Researcher: Which surface of the target does this nanobody cover?

Modeller: The target is an anti-sigma-factor from Betaproteobacteria, possibly just one domain. The nanobody pairs its CDR2 with the edge of a target strand and lays side chains against the neighbouring helix. All structures and outcomes here are computed, and none has been checked by experiment.

Researcher: The target sequence is MTEREGVKMVMQGNLDMDTVPVLYATGLKHLAGADLHVDFSRVEAVDSAAVSMLLGWARTAQRGQRELRVAGLPDDLLSLARLYGVDELLPRQSE

The starting nanobody is QVQLQESGGGLVQPGGSLRLSCAASGTLAQEQGGGWYRQAPGKERELVASIRASVTVVYAESVEGRFTISRDNVKNTLYLQMNSLKPEDTAMYYCRDEADDSWGQGTQVTVSS

A model of the two together, with the target as the first chain:
């Protein structure tokens, strides 16, 4: 078993068009060098930009053979993903 | 270039707590972020925690749940609250301004019984 370095991003506040560009770039930076665990449990509000960010991170992780784990996805984010028909493309939540 | 001064290090027993502070002589960029790194003897400097904007915090998994990074933008100060300290946390801890790529001189944290 090979031990791999990982980092955890803890998200908080609002994930929207004003905040997502910086967060997306931050996640990409860390995915380049490590597996990424993202905790959404402190997130207060989301819009469609947050869904797009998760999809972009997931695609990047797959291409780079990195593990992307998520926890605490807000109900609002899951509802938006279902509305847009992309809920099956989101990373699976882990405990 | 921002000058950074760490403080708050010291000797503490396993399970103890310390709070590190990083005072900046210039303006820390509120949106670009800051972080804490550490270097144990014989090892490369590694990320401990970073905070970018008011919306994301990144932790090394080895410290997650035990350490908390925060920033006081009024005092221009970056904090690292360290709880449940372990001997493997022993290292020189450095503050970094991610935008300016500036480092402090470090504060020693030693966890030993």
């Amino acid at each position: 078993m090979t031990e791999r370095e990982g980092v955890k991003m803890v998200m908080q506040g609002n994930l929207d068009m004003d905040t997502v560009p910086v967060l997306y770039a931050t996640g990409l930076k860390h995915l380049a060098g490590a597996d990424l665990h993202v905790d959404f449990s402190r997130v207060e509000a989301v819009d469609s930009a947050a869904v797009s960010m998760l999809l972009g991170w997931a695609r990047t992780a797959q291409r780079g053979q990195r593990e992307l784990r998520v926890a605490g996805l807000p109900d609002d984010l899951l509802s938006l993903a279902r509305l847009y028909g992309v809920d099956e493309l989101l990373p699976r939540q882990s405990e | 270039q921002v000058q950074l001064q760490e403080s708050g290090g010291g000797l503490v027993q396993p399970g103890g707590s310390l709070r590190l502070s990083c005072a900046a002589s210039g303006t820390l960029a509120q949106e670009q972020g800051g972080g804490w790194y550490r270097q144990a003897p014989g090892k490369e400097r590694e990320l401990v925690a970073s905070i970018r904007a008011s919306v994301t915090v990144v932790y090394a998994e080895s410290v997650e749940g035990r350490f908390t990074i925060s920033r006081d933008n009024v005092k221009n100060t970056l904090y690292l609250q360290m709880n449940s300290l372990k001997p493997e946390d022993t290292a020189m801890y450095y503050c970094r301004d991610e935008a300016d790529d500036s480092w402090g001189q470090g504060t020693q944290v030693t966890v030993s019984s």

Numbering runs sequentially along each chain, with no antibody scheme. Each design mutates the parent, meaning the best nanobody so far.

The first changes serine 54 to threonine and tyrosine 59 to alanine, both in CDR2. Ser54 grazes the target's Gln12, and Tyr59 shares a backbone hydrogen bond with its Lys8. Are they predicted to help or hinder binding?

Modeller: To hinder it. No reliable pose emerges. Alanine could keep the backbone bond, so the missing ring may matter, but either mutation could be responsible.

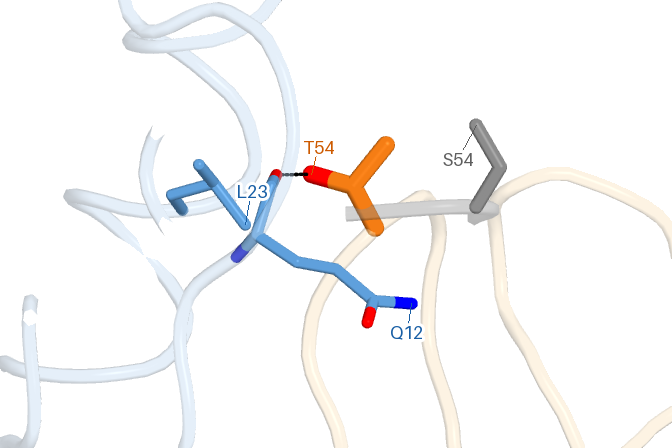
Serine 54 to threonine near the target's Gln12 and Leu23, with the old side chain gray, the new one orange and target residues blue. In every panel, a dashed line is a polar contact in that particular model; the description keeps to bonds found in a majority of the models.

Researcher: Thr56 rests on the target's Leu23, while Glu98, in CDR3, has no lasting contact. Do threonine 56 to proline and glutamate 98 to aspartate reduce predicted affinity?

Modeller: Yes, they reduce it, and the nanobody cannot be placed with confidence. Proline is the likelier cause, since it constrains the backbone amid the strand pairing.

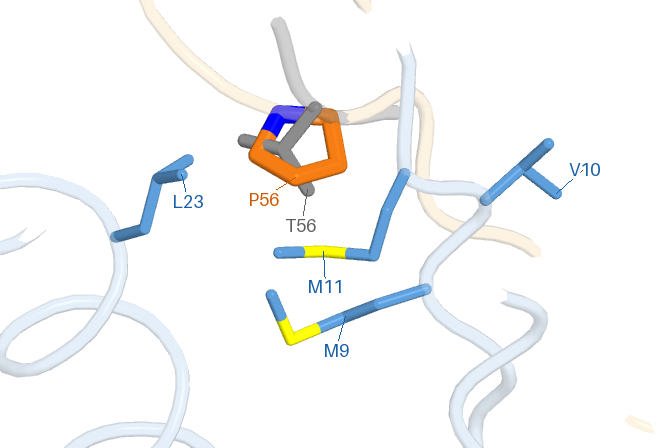
Threonine 56 to proline, with the target's Met9, Val10, Met11 and Leu23.

Researcher: Val57 pairs its backbone with the target's Val10, and Val58 lies against its Val7, Met9 and His30. Is the target expected to be bound less tightly after valine 57 to glutamate and valine 58 to isoleucine?

Modeller: No, far more tightly, and this becomes the parent. Glu57 keeps the backbone bond, and Ile58 sits on Met9 and His30. Those contacts alone don't explain so large a gain.

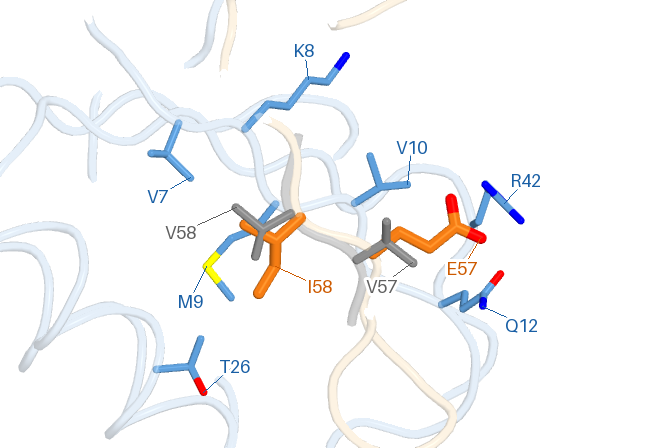
Valine 57 to glutamate and valine 58 to isoleucine, with target residues including Met9, Val10 and Arg42.

Researcher: Gly33, in CDR1, makes no steady contact. Is the glycine 33 to glutamate design predicted to bind worse than the parent?

Modeller: No, better, so the mutation is kept. Glu33 forms a salt bridge with the target's Lys29, and the nanobody's Arg52 and Arg96 no longer sit close to that lysine. Attraction probably replaces repulsion.

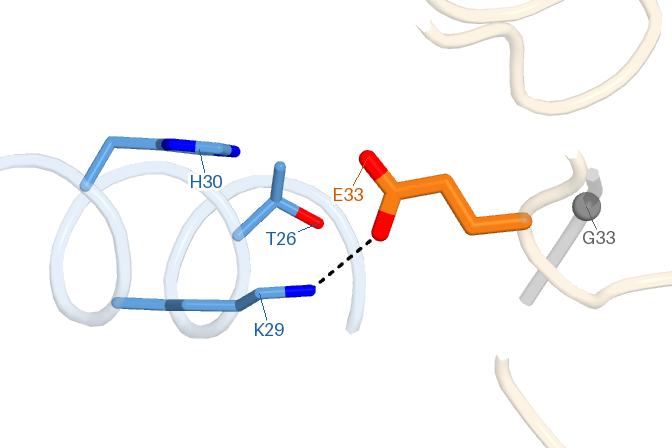
Glycine 33 to glutamate, with the target's Thr26, Lys29 and His30.

Researcher: In this parent, Glu57 also forms a salt bridge with the target's Arg42, and Tyr59 leans on its Val10. What is the predicted verdict on glutamate 57 to leucine with tyrosine 59 to tryptophan?

Modeller: A large hindrance. Trp59 touches Lys8 and Val10, but leucine cannot pair with Arg42. The Glu33 bridge and the backbone bond from the nanobody's Val55 to Gln12 also go, suggesting a shift that the added greasy surface cannot repay.

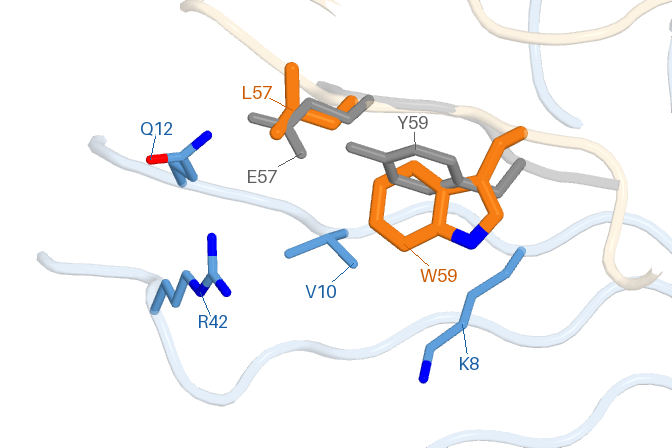
Glutamate 57 to leucine and tyrosine 59 to tryptophan, with the target's Lys8, Val10, Gln12 and Arg42.

Researcher: Ile58 nestles against the target's Met9 and His30, and Tyr59 meets its Lys8 and Val10. Do isoleucine 58 to tryptophan and tyrosine 59 to asparagine lower modelled affinity?

Modeller: Yes, sharply, leaving no trustworthy pose. Tryptophan may be too big for the space between strand and helix, and asparagine offers Val10 little nonpolar surface.

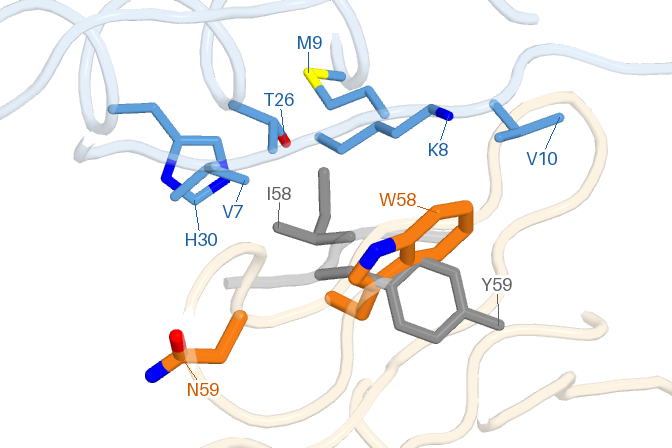
Isoleucine 58 to tryptophan and tyrosine 59 to asparagine, with target residues including Met9, Val10 and His30.

Researcher: Ser54 only brushes the target's Gln12, and Ile58 has those same contacts. Is binding expected to loosen after serine 54 to phenylalanine and isoleucine 58 to phenylalanine?

Modeller: Yes, greatly. Again the complex is uncertain. A ring at 58 is common to both designs, which suggests crowding, though neither tests it alone.

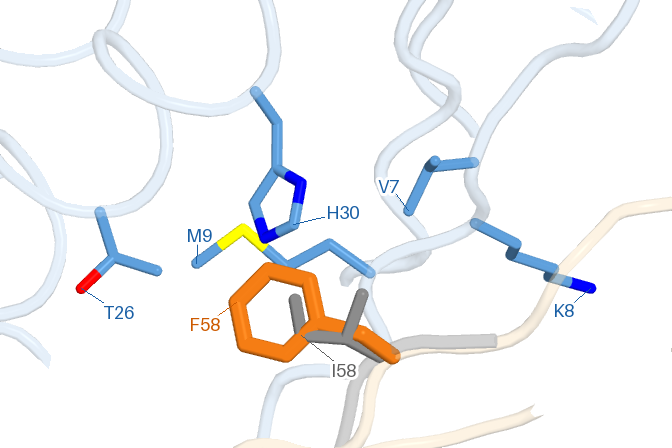
Isoleucine 58 to phenylalanine, with target residues including Met9, Thr26 and His30.

Researcher: Thr56 touches the target's Met9 and Leu23 and hydrogen-bonds to its Val10 backbone, while Ser54 skims its Gln12. Is the design with serine 54 to arginine and threonine 56 to aspartate predicted to bind worse than the parent?

Modeller: No, about equally, so the parent stays. Arg54 hardly meets Gln12, Asp56 keeps only Leu23, and the Glu33 bridge is lost. A new hydrogen bond from the nanobody's Arg52 to the target's Thr26 may compensate.

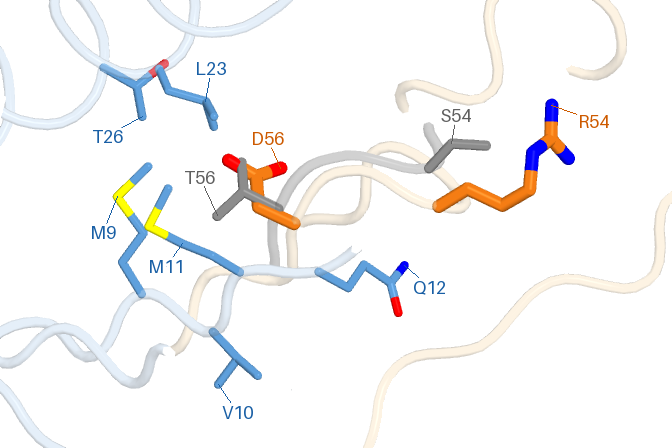
Serine 54 to arginine and threonine 56 to aspartate, with target residues including Val10, Gln12 and Leu23.

Researcher: Glu57 holds the target's Val10 by its backbone and Arg42 by its charge. Is glutamate 57 to tyrosine a predicted help, a hindrance or neither?

Modeller: A hindrance. Tyr57 keeps the backbone bond and rests on Gln12, but both the Arg42 and Lys29 bridges disappear. Ring packing seems a poor substitute for charge here.

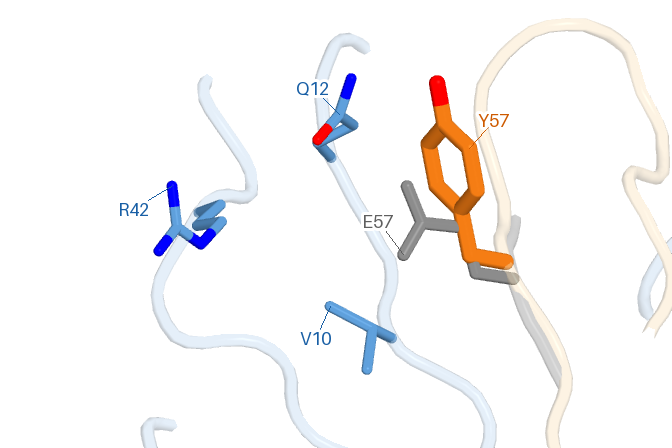
Glutamate 57 to tyrosine, with the target's Val10, Gln12 and Arg42.

Researcher: Glutamate 57 to valine puts the starting residue back in place of Arg42's partner. Does it reduce computed affinity?

Modeller: Yes, by a lot. The backbone bond survives, but the bridge goes, as do hydrogen bonds from the nanobody's Ser62 to the target's Glu5. Since Ile58 is still present, glutamate probably supplied much of that pair's earlier gain.

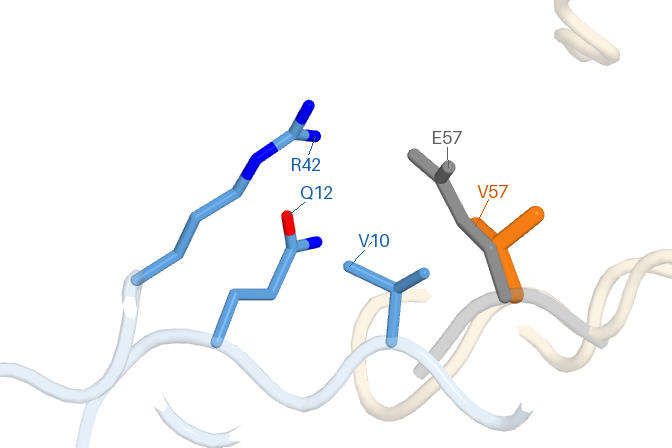
Glutamate 57 to valine, with the target's Val10, Gln12 and Arg42.

Researcher: Val55 bonds to the target's Gln12 backbone and touches its Leu23, and Tyr59 lies by its Lys8 and Val10. Is the target predicted to be held less tightly after valine 55 to tryptophan and tyrosine 59 to glutamine?

Modeller: Yes, much less, with no dependable pose. Tryptophan may crowd the helix, or glutamine may cover Val10 poorly.

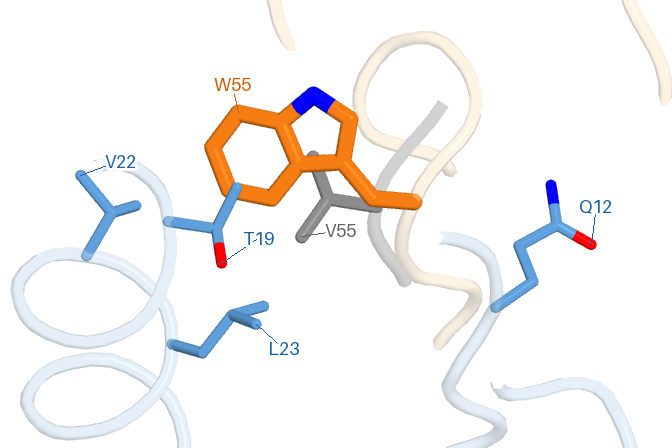
Valine 55 to tryptophan, with the target's Gln12, Thr19, Val22 and Leu23.

Researcher: Glu33 pairs with the target's Lys29, which Glu98 only just reaches. Is the design with glutamate 33 to isoleucine and glutamate 98 to aspartate expected to bind worse than the parent?

Modeller: Yes, worse. Neither new residue keeps a steady contact, and Ile58 comes off the target's Met9. Leaving Lys29 without an acidic partner probably contributes.

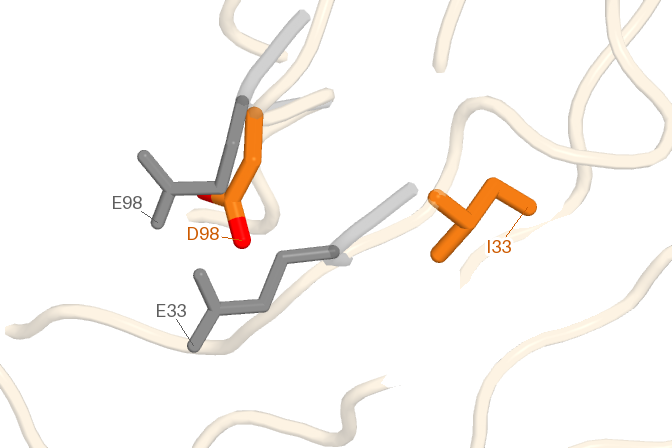
Glutamate 33 to isoleucine and glutamate 98 to aspartate, with the old binder laid onto the new pose and no target residue near enough to draw.

Researcher: Ser54 is at the fringe of the target's Gln12, and Glu57 bridges to its Arg42. What is the predicted verdict on serine 54 to arginine with glutamate 57 to asparagine?

Modeller: A hindrance. Arg54 finds no stable partner, and Asn57 keeps just the backbone bond. The Arg42 and Lys29 bridges and Val55's bond to Gln12 are lost. Arg54 was tolerated earlier, so polarity without charge seems insufficient at 57.

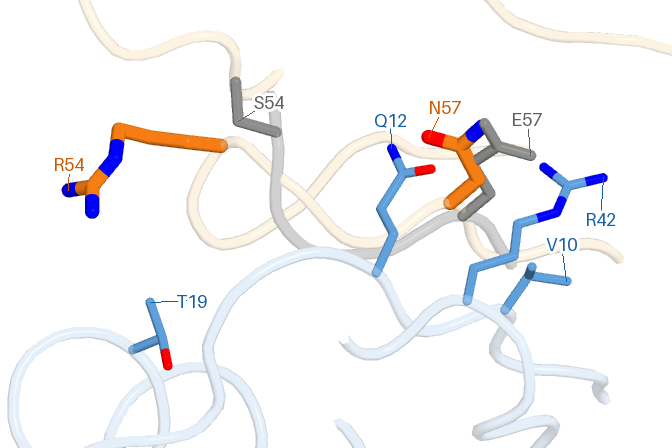
Serine 54 to arginine and glutamate 57 to asparagine, with the target's Val10, Gln12, Thr19 and Arg42.

Researcher: Arg52, in CDR2, lies on the target's Val22, and Tyr59 covers its Val10. Do arginine 52 to phenylalanine and tyrosine 59 to valine reduce predicted affinity?

Modeller: Yes, severely. Phe52 scarcely reaches Val22, Val59 keeps its backbone bond to Lys8 but leaves Val10, and the Glu57 bridge breaks. Poorer packing at either position could be the cause.

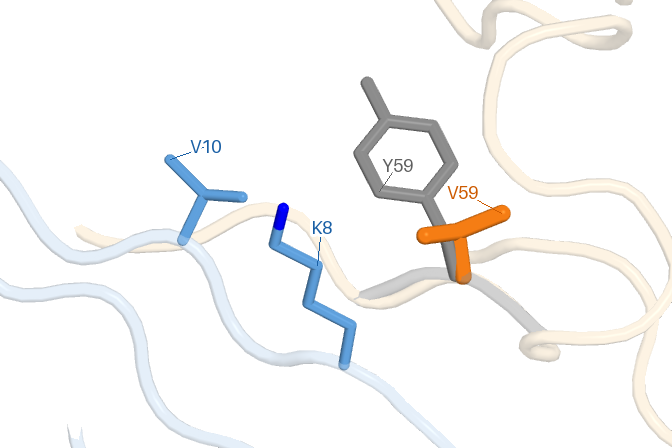
Tyrosine 59 to valine, with the target's Lys8 and Val10.

Researcher: With Arg52 on the target's Val22 and Ile58 on its Met9 and His30, is binding expected to weaken after arginine 52 to lysine and isoleucine 58 to leucine?

Modeller: No, it stays about the same, and the parent stands. Lys52 still meets Val22, while Leu58 adds the target's Val7 and Thr26 for no clear gain. Similar size and character apparently suffice.

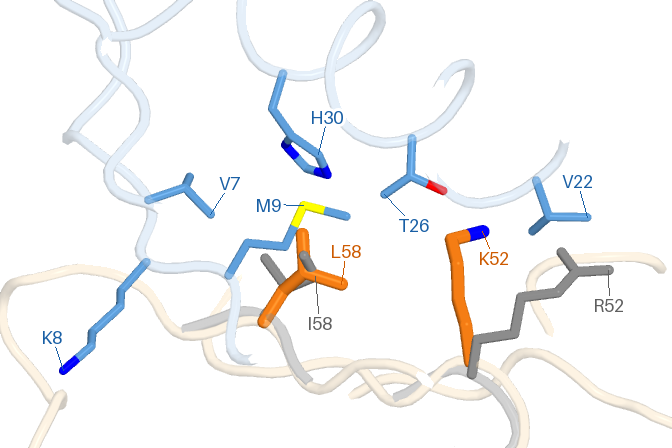
Arginine 52 to lysine and isoleucine 58 to leucine, with target residues including Met9, Val22 and His30.

Researcher: Val55 meets the target's Gln12 and Leu23, while Asp101, in CDR3, has no regular contact. Is the design with valine 55 to leucine and aspartate 101 to glutamate predicted to bind worse than the parent?

Modeller: No, better, and both are kept. Leu55 retains the Gln12 backbone bond and now lies on the helix at Thr19 and Val22. Glu101 makes no steady contact, so leucine's longer reach is the likelier explanation, though it is not isolated.

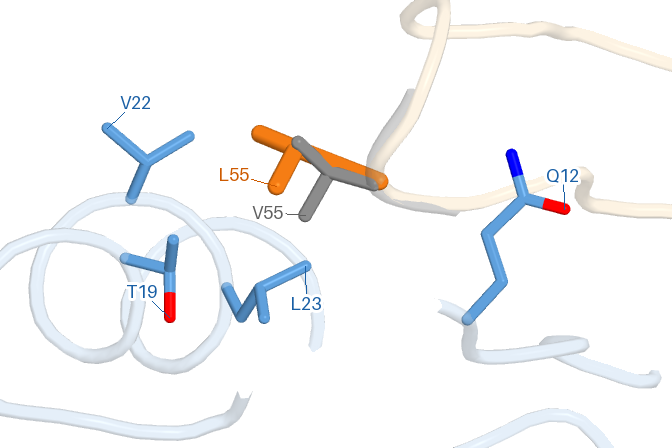
Valine 55 to leucine, with the target's Gln12, Thr19, Val22 and Leu23.

Researcher: Which design is best overall?

Modeller: That last one, carrying Glu33, Leu55, Glu57, Ile58 and Glu101. It is predicted to bind far better than the start, with a confidently modelled interface.

Its sequence is QVQLQESGGGLVQPGGSLRLSCAASGTLAQEQEGGWYRQAPGKERELVASIRASLTEIYAESVEGRFTISRDNVKNTLYLQMNSLKPEDTAMYYCRDEADESWGQGTQVTVSS

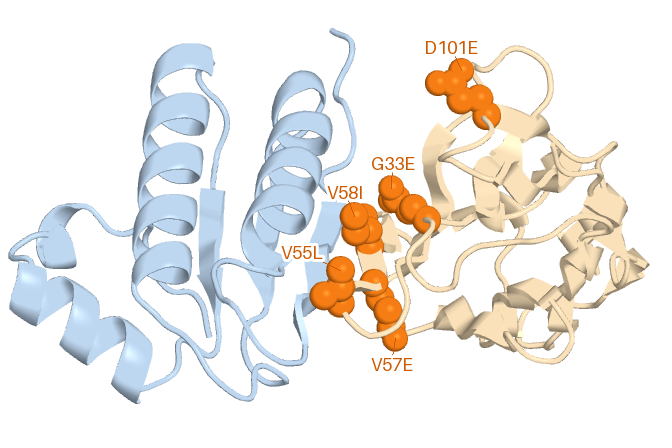
The final complex, with the target pale blue, the binder pale orange and side chains that differ from the start as orange spheres.

Researcher: So what does this target want from a binder?

Modeller: The predictions favor backbone pairing from binder positions 55, 57, 59 and 61 to the target's Gln12, Val10, Lys8 and Gly6. They favor acids facing its basic residues: Glu57 for Arg42 most clearly, then Glu33 for Lys29, although one design loses that bridge without cost. The framework's Glu64 also pairs with Lys8, but goes untested.

For packing, they favor leucine at 55, isoleucine or leucine at 58, arginine or lysine at 52, and tyrosine kept at 59. They argue against uncharged residues at 57. With less certainty, since these mutations all come in pairs, they also disfavor replacing Tyr59, proline at 56, and aromatic rings at 52, 54, 55 or 58.